# Fitting a nanobody to archease

How can one binder satisfy greasy side chains, charges and exposed backbone all at once? This site on Methanocella archease presents all three, and any polar group that gives up water on binding needs a new partner. All structures and outcomes here are computed predictions, untested by experiment.

Target: MDMKRFEYLEHTADAEFIAYGRTVDEAFENSALAMASLMVDPATVSASVEKDVELTGDALDMLLYDWLSELLYIFEVDRLVFGRFGVHVTEGGEYSLKAKVWGESIEKHPDVFLHIKAVTFHGLRFEKRNNIYEAQVVLDI

Starting nanobody: EVQLVESGGGLVQAGGSLRLSCVASGINSSLIHGAWYRQPPGNERDWVATIFFRFTRYADSVKGRFTVSRDNAKNTLYLQMNSLEPEDTATYYCWDIENMIWGQGTLVTVSS

Predicted complex (target, then binder):
Amino acid sequence: MDMKRFEYLEHTADAEFIAYGRTVDEAFENSALAMASLMVDPATVSASVEKDVELTGDALDMLLYDWLSELLYIFEVDRLVFGRFGVHVTEGGEYSLKAKVWGESIEKHPDVFLHIKAVTFHGLRFEKRNNIYEAQVVLDI
Amino acid sequence: EVQLVESGGGLVQAGGSLRLSCVASGINSSLIHGAWYRQPPGNERDWVATIFFRFTRYADSVKGRFTVSRDNAKNTLYLQMNSLEPEDTATYYCWDIENMIWGQGTLVTVSS
Repeated sequence: MDMKRFEYLEHTADAEFIAYGRTVDEAFENSALAMASLMVDPATVSASVEKDVELTGDALDMLLYDWLSELLYIFEVDRLVFGRFGVHVTEGGEYSLKAKVWGESIEKHPDVFLHIKAVTFHGLRFEKRNNIYEAQVVLDI
Repeated sequence: EVQLVESGGGLVQAGGSLRLSCVASGINSSLIHGAWYRQPPGNERDWVATIFFRFTRYADSVKGRFTVSRDNAKNTLYLQMNSLEPEDTATYYCWDIENMIWGQGTLVTVSS
């Protein structure tokens, strides 16, 4: 039985999801996929543009916040949408995230759906439950 | 396993209407974030409409004629198609964005 990558939760004003992973890397990748899926259909996004992301942080929930916020920044500033993500998180004195993201110009996507204003701290959670990592995020739309 | 089954396609005269249904079944199925695509004969699959809870968006070619909706209690996504034109002839596919799966499709043929 394949593990569910993410699910959306009903929210009165915003968008909320829980993303899952057997590893921290996978949960971060699936969080990005959940967020990107609100803006475009990832299946239609080519991998013609690659971006690198490097971040550090003291806690995984804050690193998750920074990860998604950086992706949103790239979407807004560079006018790129992404459909594929490769994340590697390592733990030393602090957490280190190195990622590659693949996508293309937003202008090739007439199916662009929701505008995401910000990643929020509201209900932000990253933890391991029953040997599965859970990333719960509320996005301001 | 999540499965999607479309229905409601058929032959209709130009100017007519059809309502397509897509029923989701299986564990973790809901179509809360879903889409309709269509593939005209001999052509690529084109986006038609997307829904996420109360939010909807439409391709320009169908705006004002087609309405996407969802019935939470039945895990069913609908596409109401009005003022059909021969150019709307295509196989219509339901897409579950959350589970990233396609239905098998339902054929709509609009005759002049």

Numbering runs sequentially along each chain rather than by an antibody scheme. Residues belong to the nanobody unless marked as the target's.

## Mutant 1

Q: Would T56→I + W95→L + E98→D + N99→H be predicted to bind less well than the starting design?

A: Yes, far less well, with no reliable pose. In CDR3, W95 hydrogen-bonds to target D41, which leucine's side chain cannot do, and aspartate shortens E98's reach toward target F6, E7 and Y8. Either could matter; T56 and N99 only graze the target.

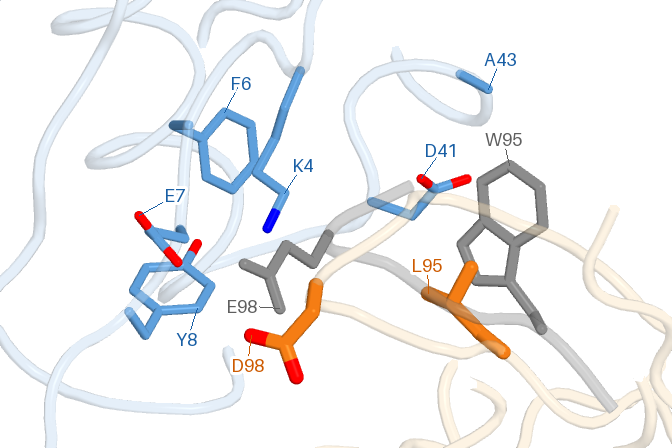
E98→D and W95→L near target F6, Y8 and D41, with old side chains gray, new ones orange and target residues blue. Here and below, any dashes link polar atoms that lie close in one sampled model; a bond that most other predictions lack is treated as absent in the text.

## Mutant 2

Q: Would F52→M + F53→A + F55→Q count as affinity-maturing?

A: No, predicted affinity erodes sharply and placement becomes uncertain. These CDR2 rings cover much of the site: F52 meets target Y8, A15, L38, F113 and L114; F53, target L9 and E10; F55, target F113, L114 and I141. Removing all three probably sacrifices too much nonpolar contact.

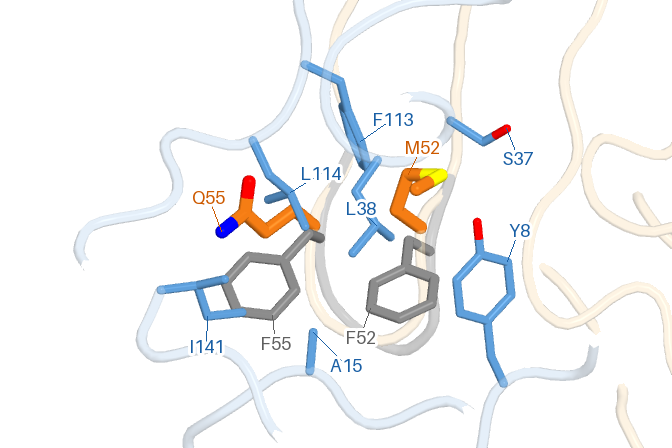
F52→M and F55→Q, overlaid on the earlier pose, near target L38, F113 and L114.

## Mutant 3

Q: How does N28→H + T50→I + I51→T + F53→W compare with the best design so far?

A: It is predicted to bind much more weakly, without a settled pose. N28 rests on target K4, T50 on target F113 and F53 on target L9 and E10. All three grow, so crowding is possible. I51 makes little contact.

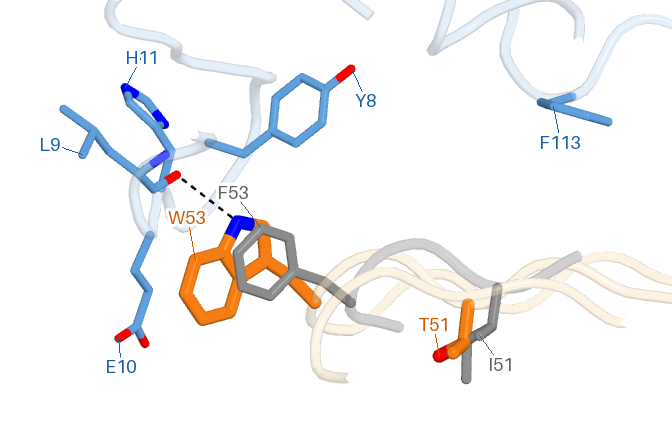
F53→W and I51→T near target L9, E10 and F113.

## Mutant 4

Q: Is R54→T + I97→S + N99→W expected to bind less well than the best design so far?

A: Yes, less well, and its placement is unreliable. Short threonine may miss the hydrogen bond R54 makes to the backbone of target T12. I97 and N99 only brush the target, so their contacts explain little.

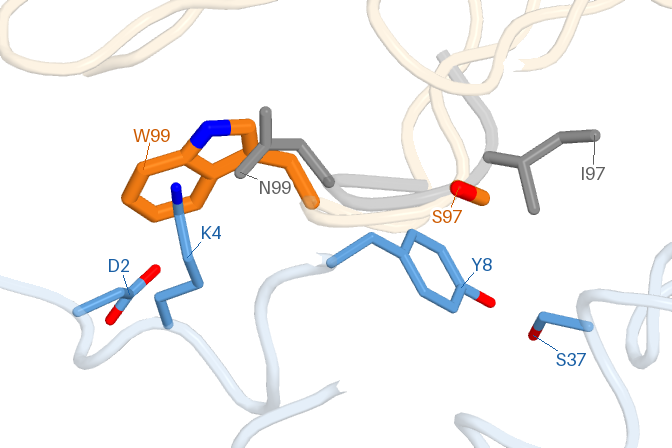
N99→W and I97→S near target K4, Y8 and S37.

## Mutant 5

Q: Would I32→V + F52→W + F53→L + R57→Y mature affinity?

A: No, predicted affinity falls steeply, with no dependable pose. Tryptophan may overfill F52's space, while tyrosine may not reproduce R57's hydrogen bonds to the backbone of target V112 and F113. Position 53 also loses its ring; I32 has no steady contact to lose.

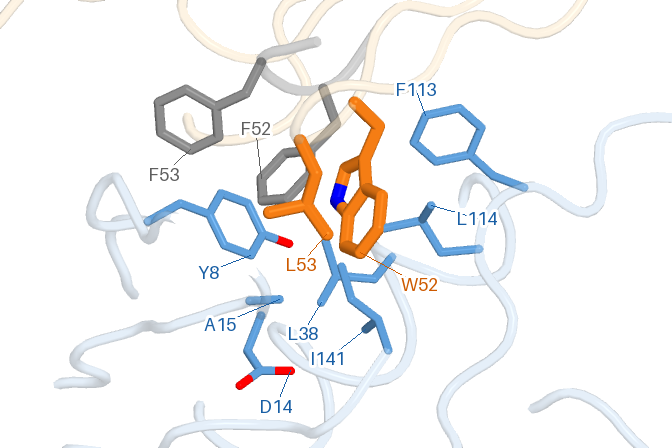
F52→W and F53→L, overlaid on the earlier pose, near target Y8, L38 and F113.

## Mutant 6

Q: How does F55→L + R57→H bind relative to the best design so far?

A: Much more weakly, by prediction, and with no clear pose. Both original residues lie against target F113. Leucine removes a flat ring, and histidine may be too short for R57's backbone bonds.

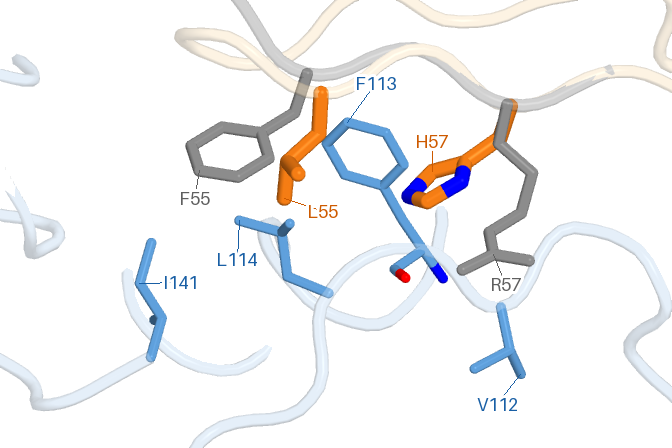
F55→L and R57→H, overlaid on the earlier pose, near target V112, F113 and L114.

## Mutant 7

Q: Would H33→L + F55→H + R57→K be predicted to bind less well than the best design so far?

A: No, better, and all three replacements carry forward. In CDR1, L33 keeps target Y8 and F113 and touches target S37 instead of L38; leucine plausibly suits these largely nonpolar surroundings. H55 preserves a ring against target F113, L114 and I141. K57, still long and positive, bonds to the backbone of target P110 and V112. E98 loses its backbone bond to target Y8, and no single replacement can claim the gain.

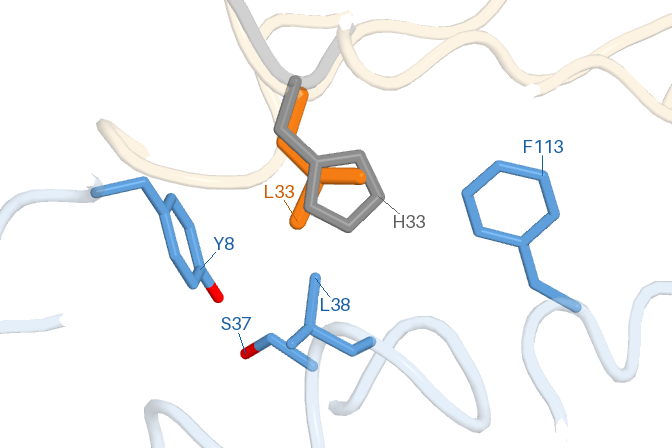
H33→L among target Y8, S37, L38 and F113.

## Mutant 8

Q: Is N28→G + F53→Q + E98→Q + N99→D an affinity-maturing change?

A: Yes, predicted affinity rises, and this becomes the best design so far. G28 bonds to target K4 through its own backbone. Q53 trades packing for a hydrogen bond to target L9's backbone, and Q98 adds one to target F6's. D99 just grazes target K4. Amides pairing with backbone, and one less charge near acidic target E7, may both help.

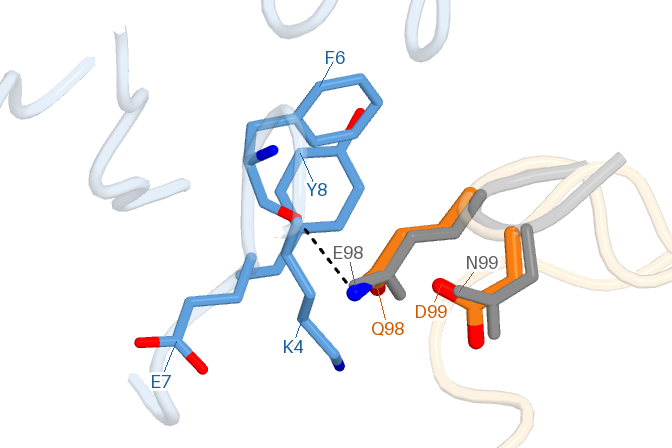
E98→Q and N99→D near target K4, F6, E7 and Y8.

## Mutant 9

Q: How does T50→I + I51→Y + Q53→Y + R54→V compare with the best design so far?

A: Modelled binding is far weaker, and the pose is unresolved. Q53 and R54 bond to the backbone of target L9 and T12; replacing both may release that edge. Positions 50 and 51 also add bulk near target F113.

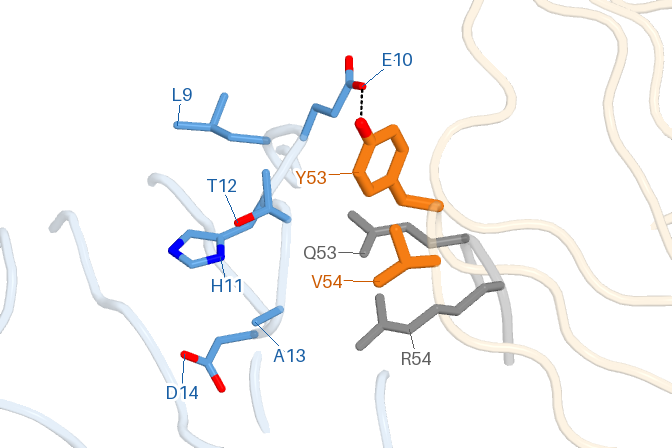
Q53→Y and R54→V along target L9 through D14.

## Mutant 10

Q: Is T50→S + W95→F expected to bind less well than the best design so far?

A: Yes, less well. S50 still touches target F113 and F95 still touches target D41, but phenylalanine lacks tryptophan's NH and loses the hydrogen bond. That is a plausible cause, though I97's contact with target D41 and Q98's backbone bond also vanish.

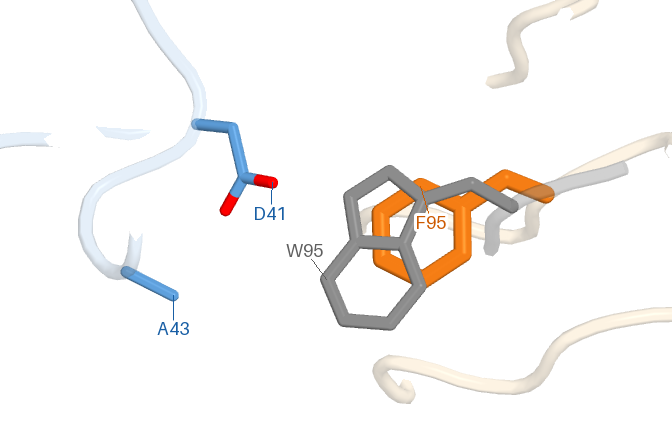
W95→F beside target D41 and A43.

## Mutant 11

Q: Would Q53→S + T56→F + I97→D mature affinity?

A: No, computed affinity drops greatly. D97 bonds to target S37 but puts negative charge beside target D41, which likely repels it, and W95's bond there disappears. S53 loses the bond to target L9, while F56 still only skims target F113. A new salt bridge from R70 to target E10 does not compensate.

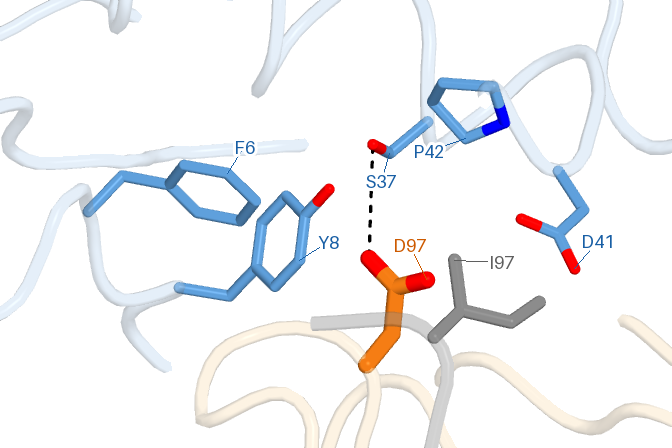
I97→D near target S37, D41 and P42.

## Mutant 12

Q: How does F52→H + Q53→M + T56→D bind relative to the best design so far?

A: It is predicted to bind far more weakly, with no trustworthy pose. Histidine brings polarity into F52's hydrophobic surroundings, and methionine lacks the amide Q53 offers target L9. Either may hurt; T56 hardly touches the target.

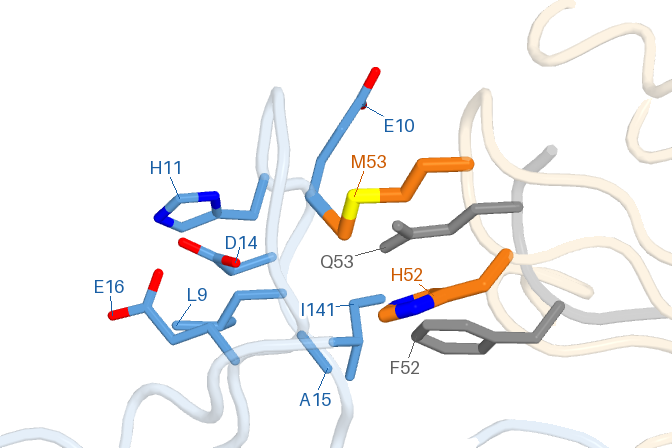
F52→H and Q53→M near target L9, H11 and A15.

## Mutant 13

Q: Would T50→P + I51→N + D99→H be predicted to bind less well than the best design so far?

A: Yes, much less well. P50 and N51 keep their predecessors' contact with target F113, although L33 loses it, and H99 drops a faint touch on target K4. These shifts hardly explain so large a loss; proline may strain the strand supporting CDR2.

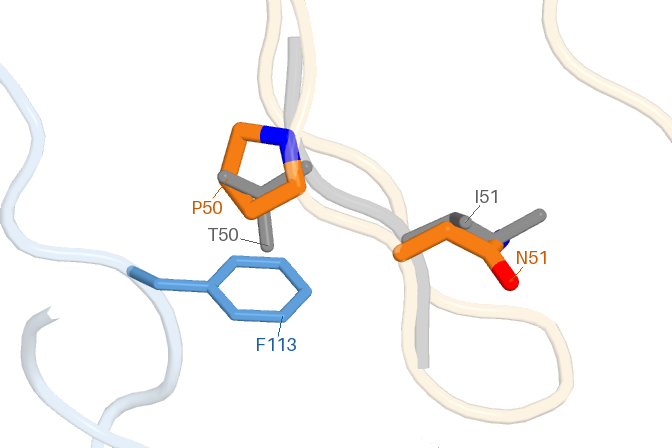
T50→P and I51→N beside target F113.

## Mutant 14

Q: Is I97→L + Q98→Y an affinity-maturing change?

A: No, predicted affinity erodes badly and the pose becomes uncertain. Tyrosine replaces the amide at Q98, which bonds to target F6's backbone, and may crowd target Y8. Leucine's different branching could also disturb packing on target D41.

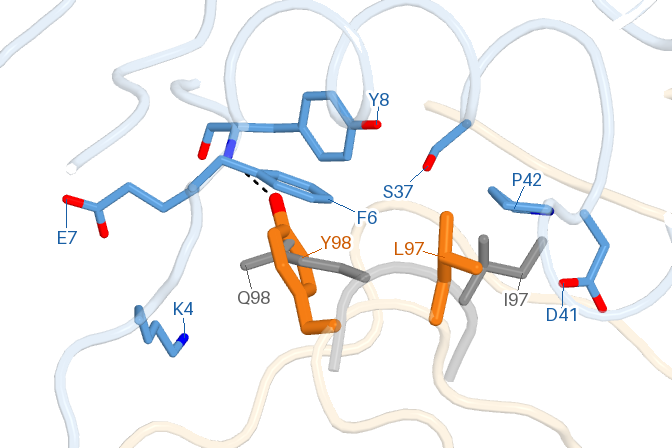
Q98→Y and I97→L near target F6, Y8 and D41.

## Mutant 15

Q: How does F52→I + T56→S compare with the best design so far?

A: Modelled binding is much weaker. I52 retains target L38 and L114 but loses target Y8, A15 and F113; L33 and H55 also slip off target F113. Since T56 had only a glancing contact, the missing ring is the likelier cause, suggesting that shape matters alongside hydrophobicity.

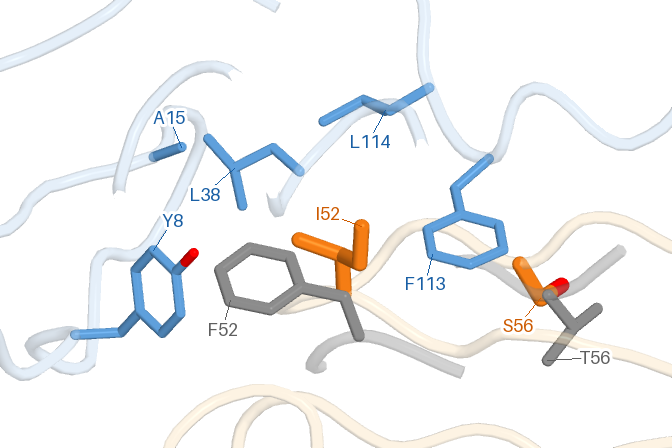
F52→I and T56→S near target Y8, L38, F113 and L114.

## Mutant 16

Q: Is I32→L + F52→H + R54→N expected to bind less well than the best design so far?

A: Yes, by a wide margin. L32 extends from target Y8 to L9 and E10, but H52 keeps only target L38 and F113, and N54 loses the bond to target T12. Extra peripheral contact apparently cannot offset those losses.

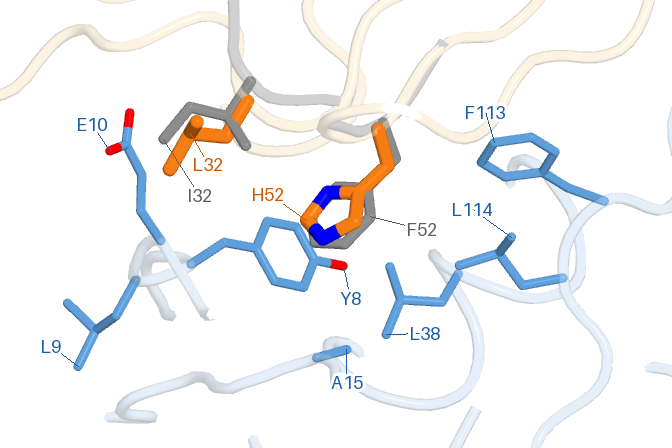
F52→H and I32→L near target Y8, L9, L38 and F113.

## Mutant 17

Q: Would L33→H + R54→N + Q98→R mature affinity?

A: No, predicted affinity falls sharply, with no convincing pose. Histidine returns polarity to L33's place among target Y8, S37, L38 and F113. The other replacements jeopardize backbone bonds to target T12 and F6, so the cause remains open.

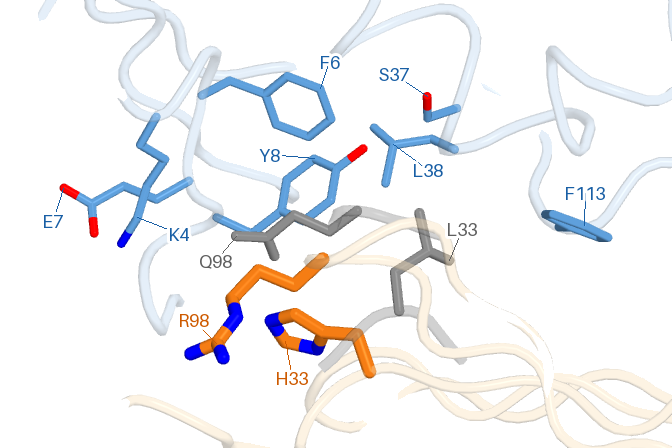
Q98→R and L33→H near target F6, Y8, L38 and F113.

## Mutant 18

Q: How does S29→A + I32→A bind relative to the best design so far?

A: It is predicted to bind more tightly, and both replacements are kept. Position 29 stays out of steady contact, and A32 still touches target Y8. Q53's backbone bonding moves from target L9 to H11 and D14, and Q98's from target F6 to Y8. Trimming CDR1 may let neighboring loops settle, though the alanines' own contacts do not explain the gain.

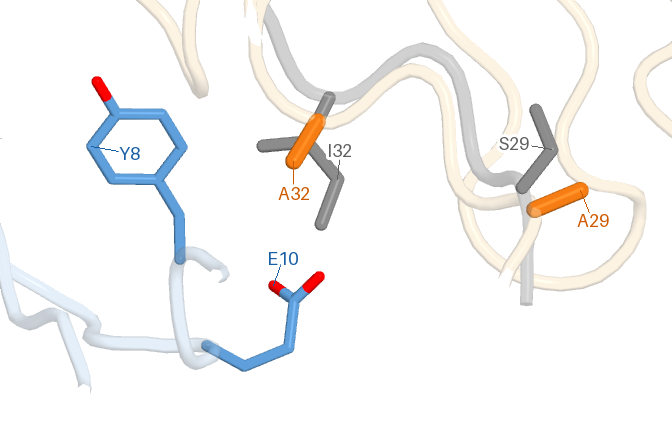
I32→A and S29→A near target Y8 and E10.

## What this target wants

Mutant 18 is the overall best, combining the replacements from mutants 7, 8 and 18. It has a confidently modelled interface and is predicted to bind far better than the start.

Final nanobody: EVQLVESGGGLVQAGGSLRLSCVASGIGASLALGAWYRQPPGNERDWVATIFQRHTKYADSVKGRFTVSRDNAKNTLYLQMNSLEPEDTATYYCWDIQDMIWGQGTLVTVSS

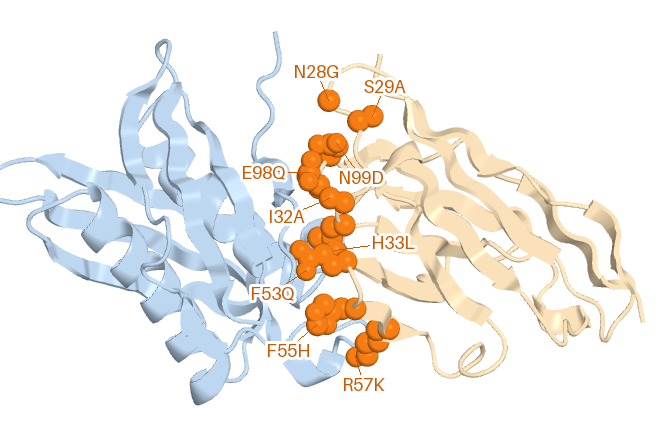
The final complex, with the target pale blue, the nanobody pale orange and side chains that differ from the start as orange spheres.

The predictions favor a close-fitting core around target Y8, L38, F113 and L114: phenylalanine at 52, leucine at 33, threonine at 50 and a ring such as histidine at 55. Around it, they favor long hydrogen-bond donors that reach target backbone (Q53, R54, K57 and Q98) and small residues at 28 and 32. Target D41 takes hydrogen bonds from W95 and framework Y37, with I97 packed alongside.

They disfavor replacing F52, shortening R54, removing W95's donor, placing an acid beside target D41 and putting proline at 50. Because every mutant combines replacements, each preference remains an inference.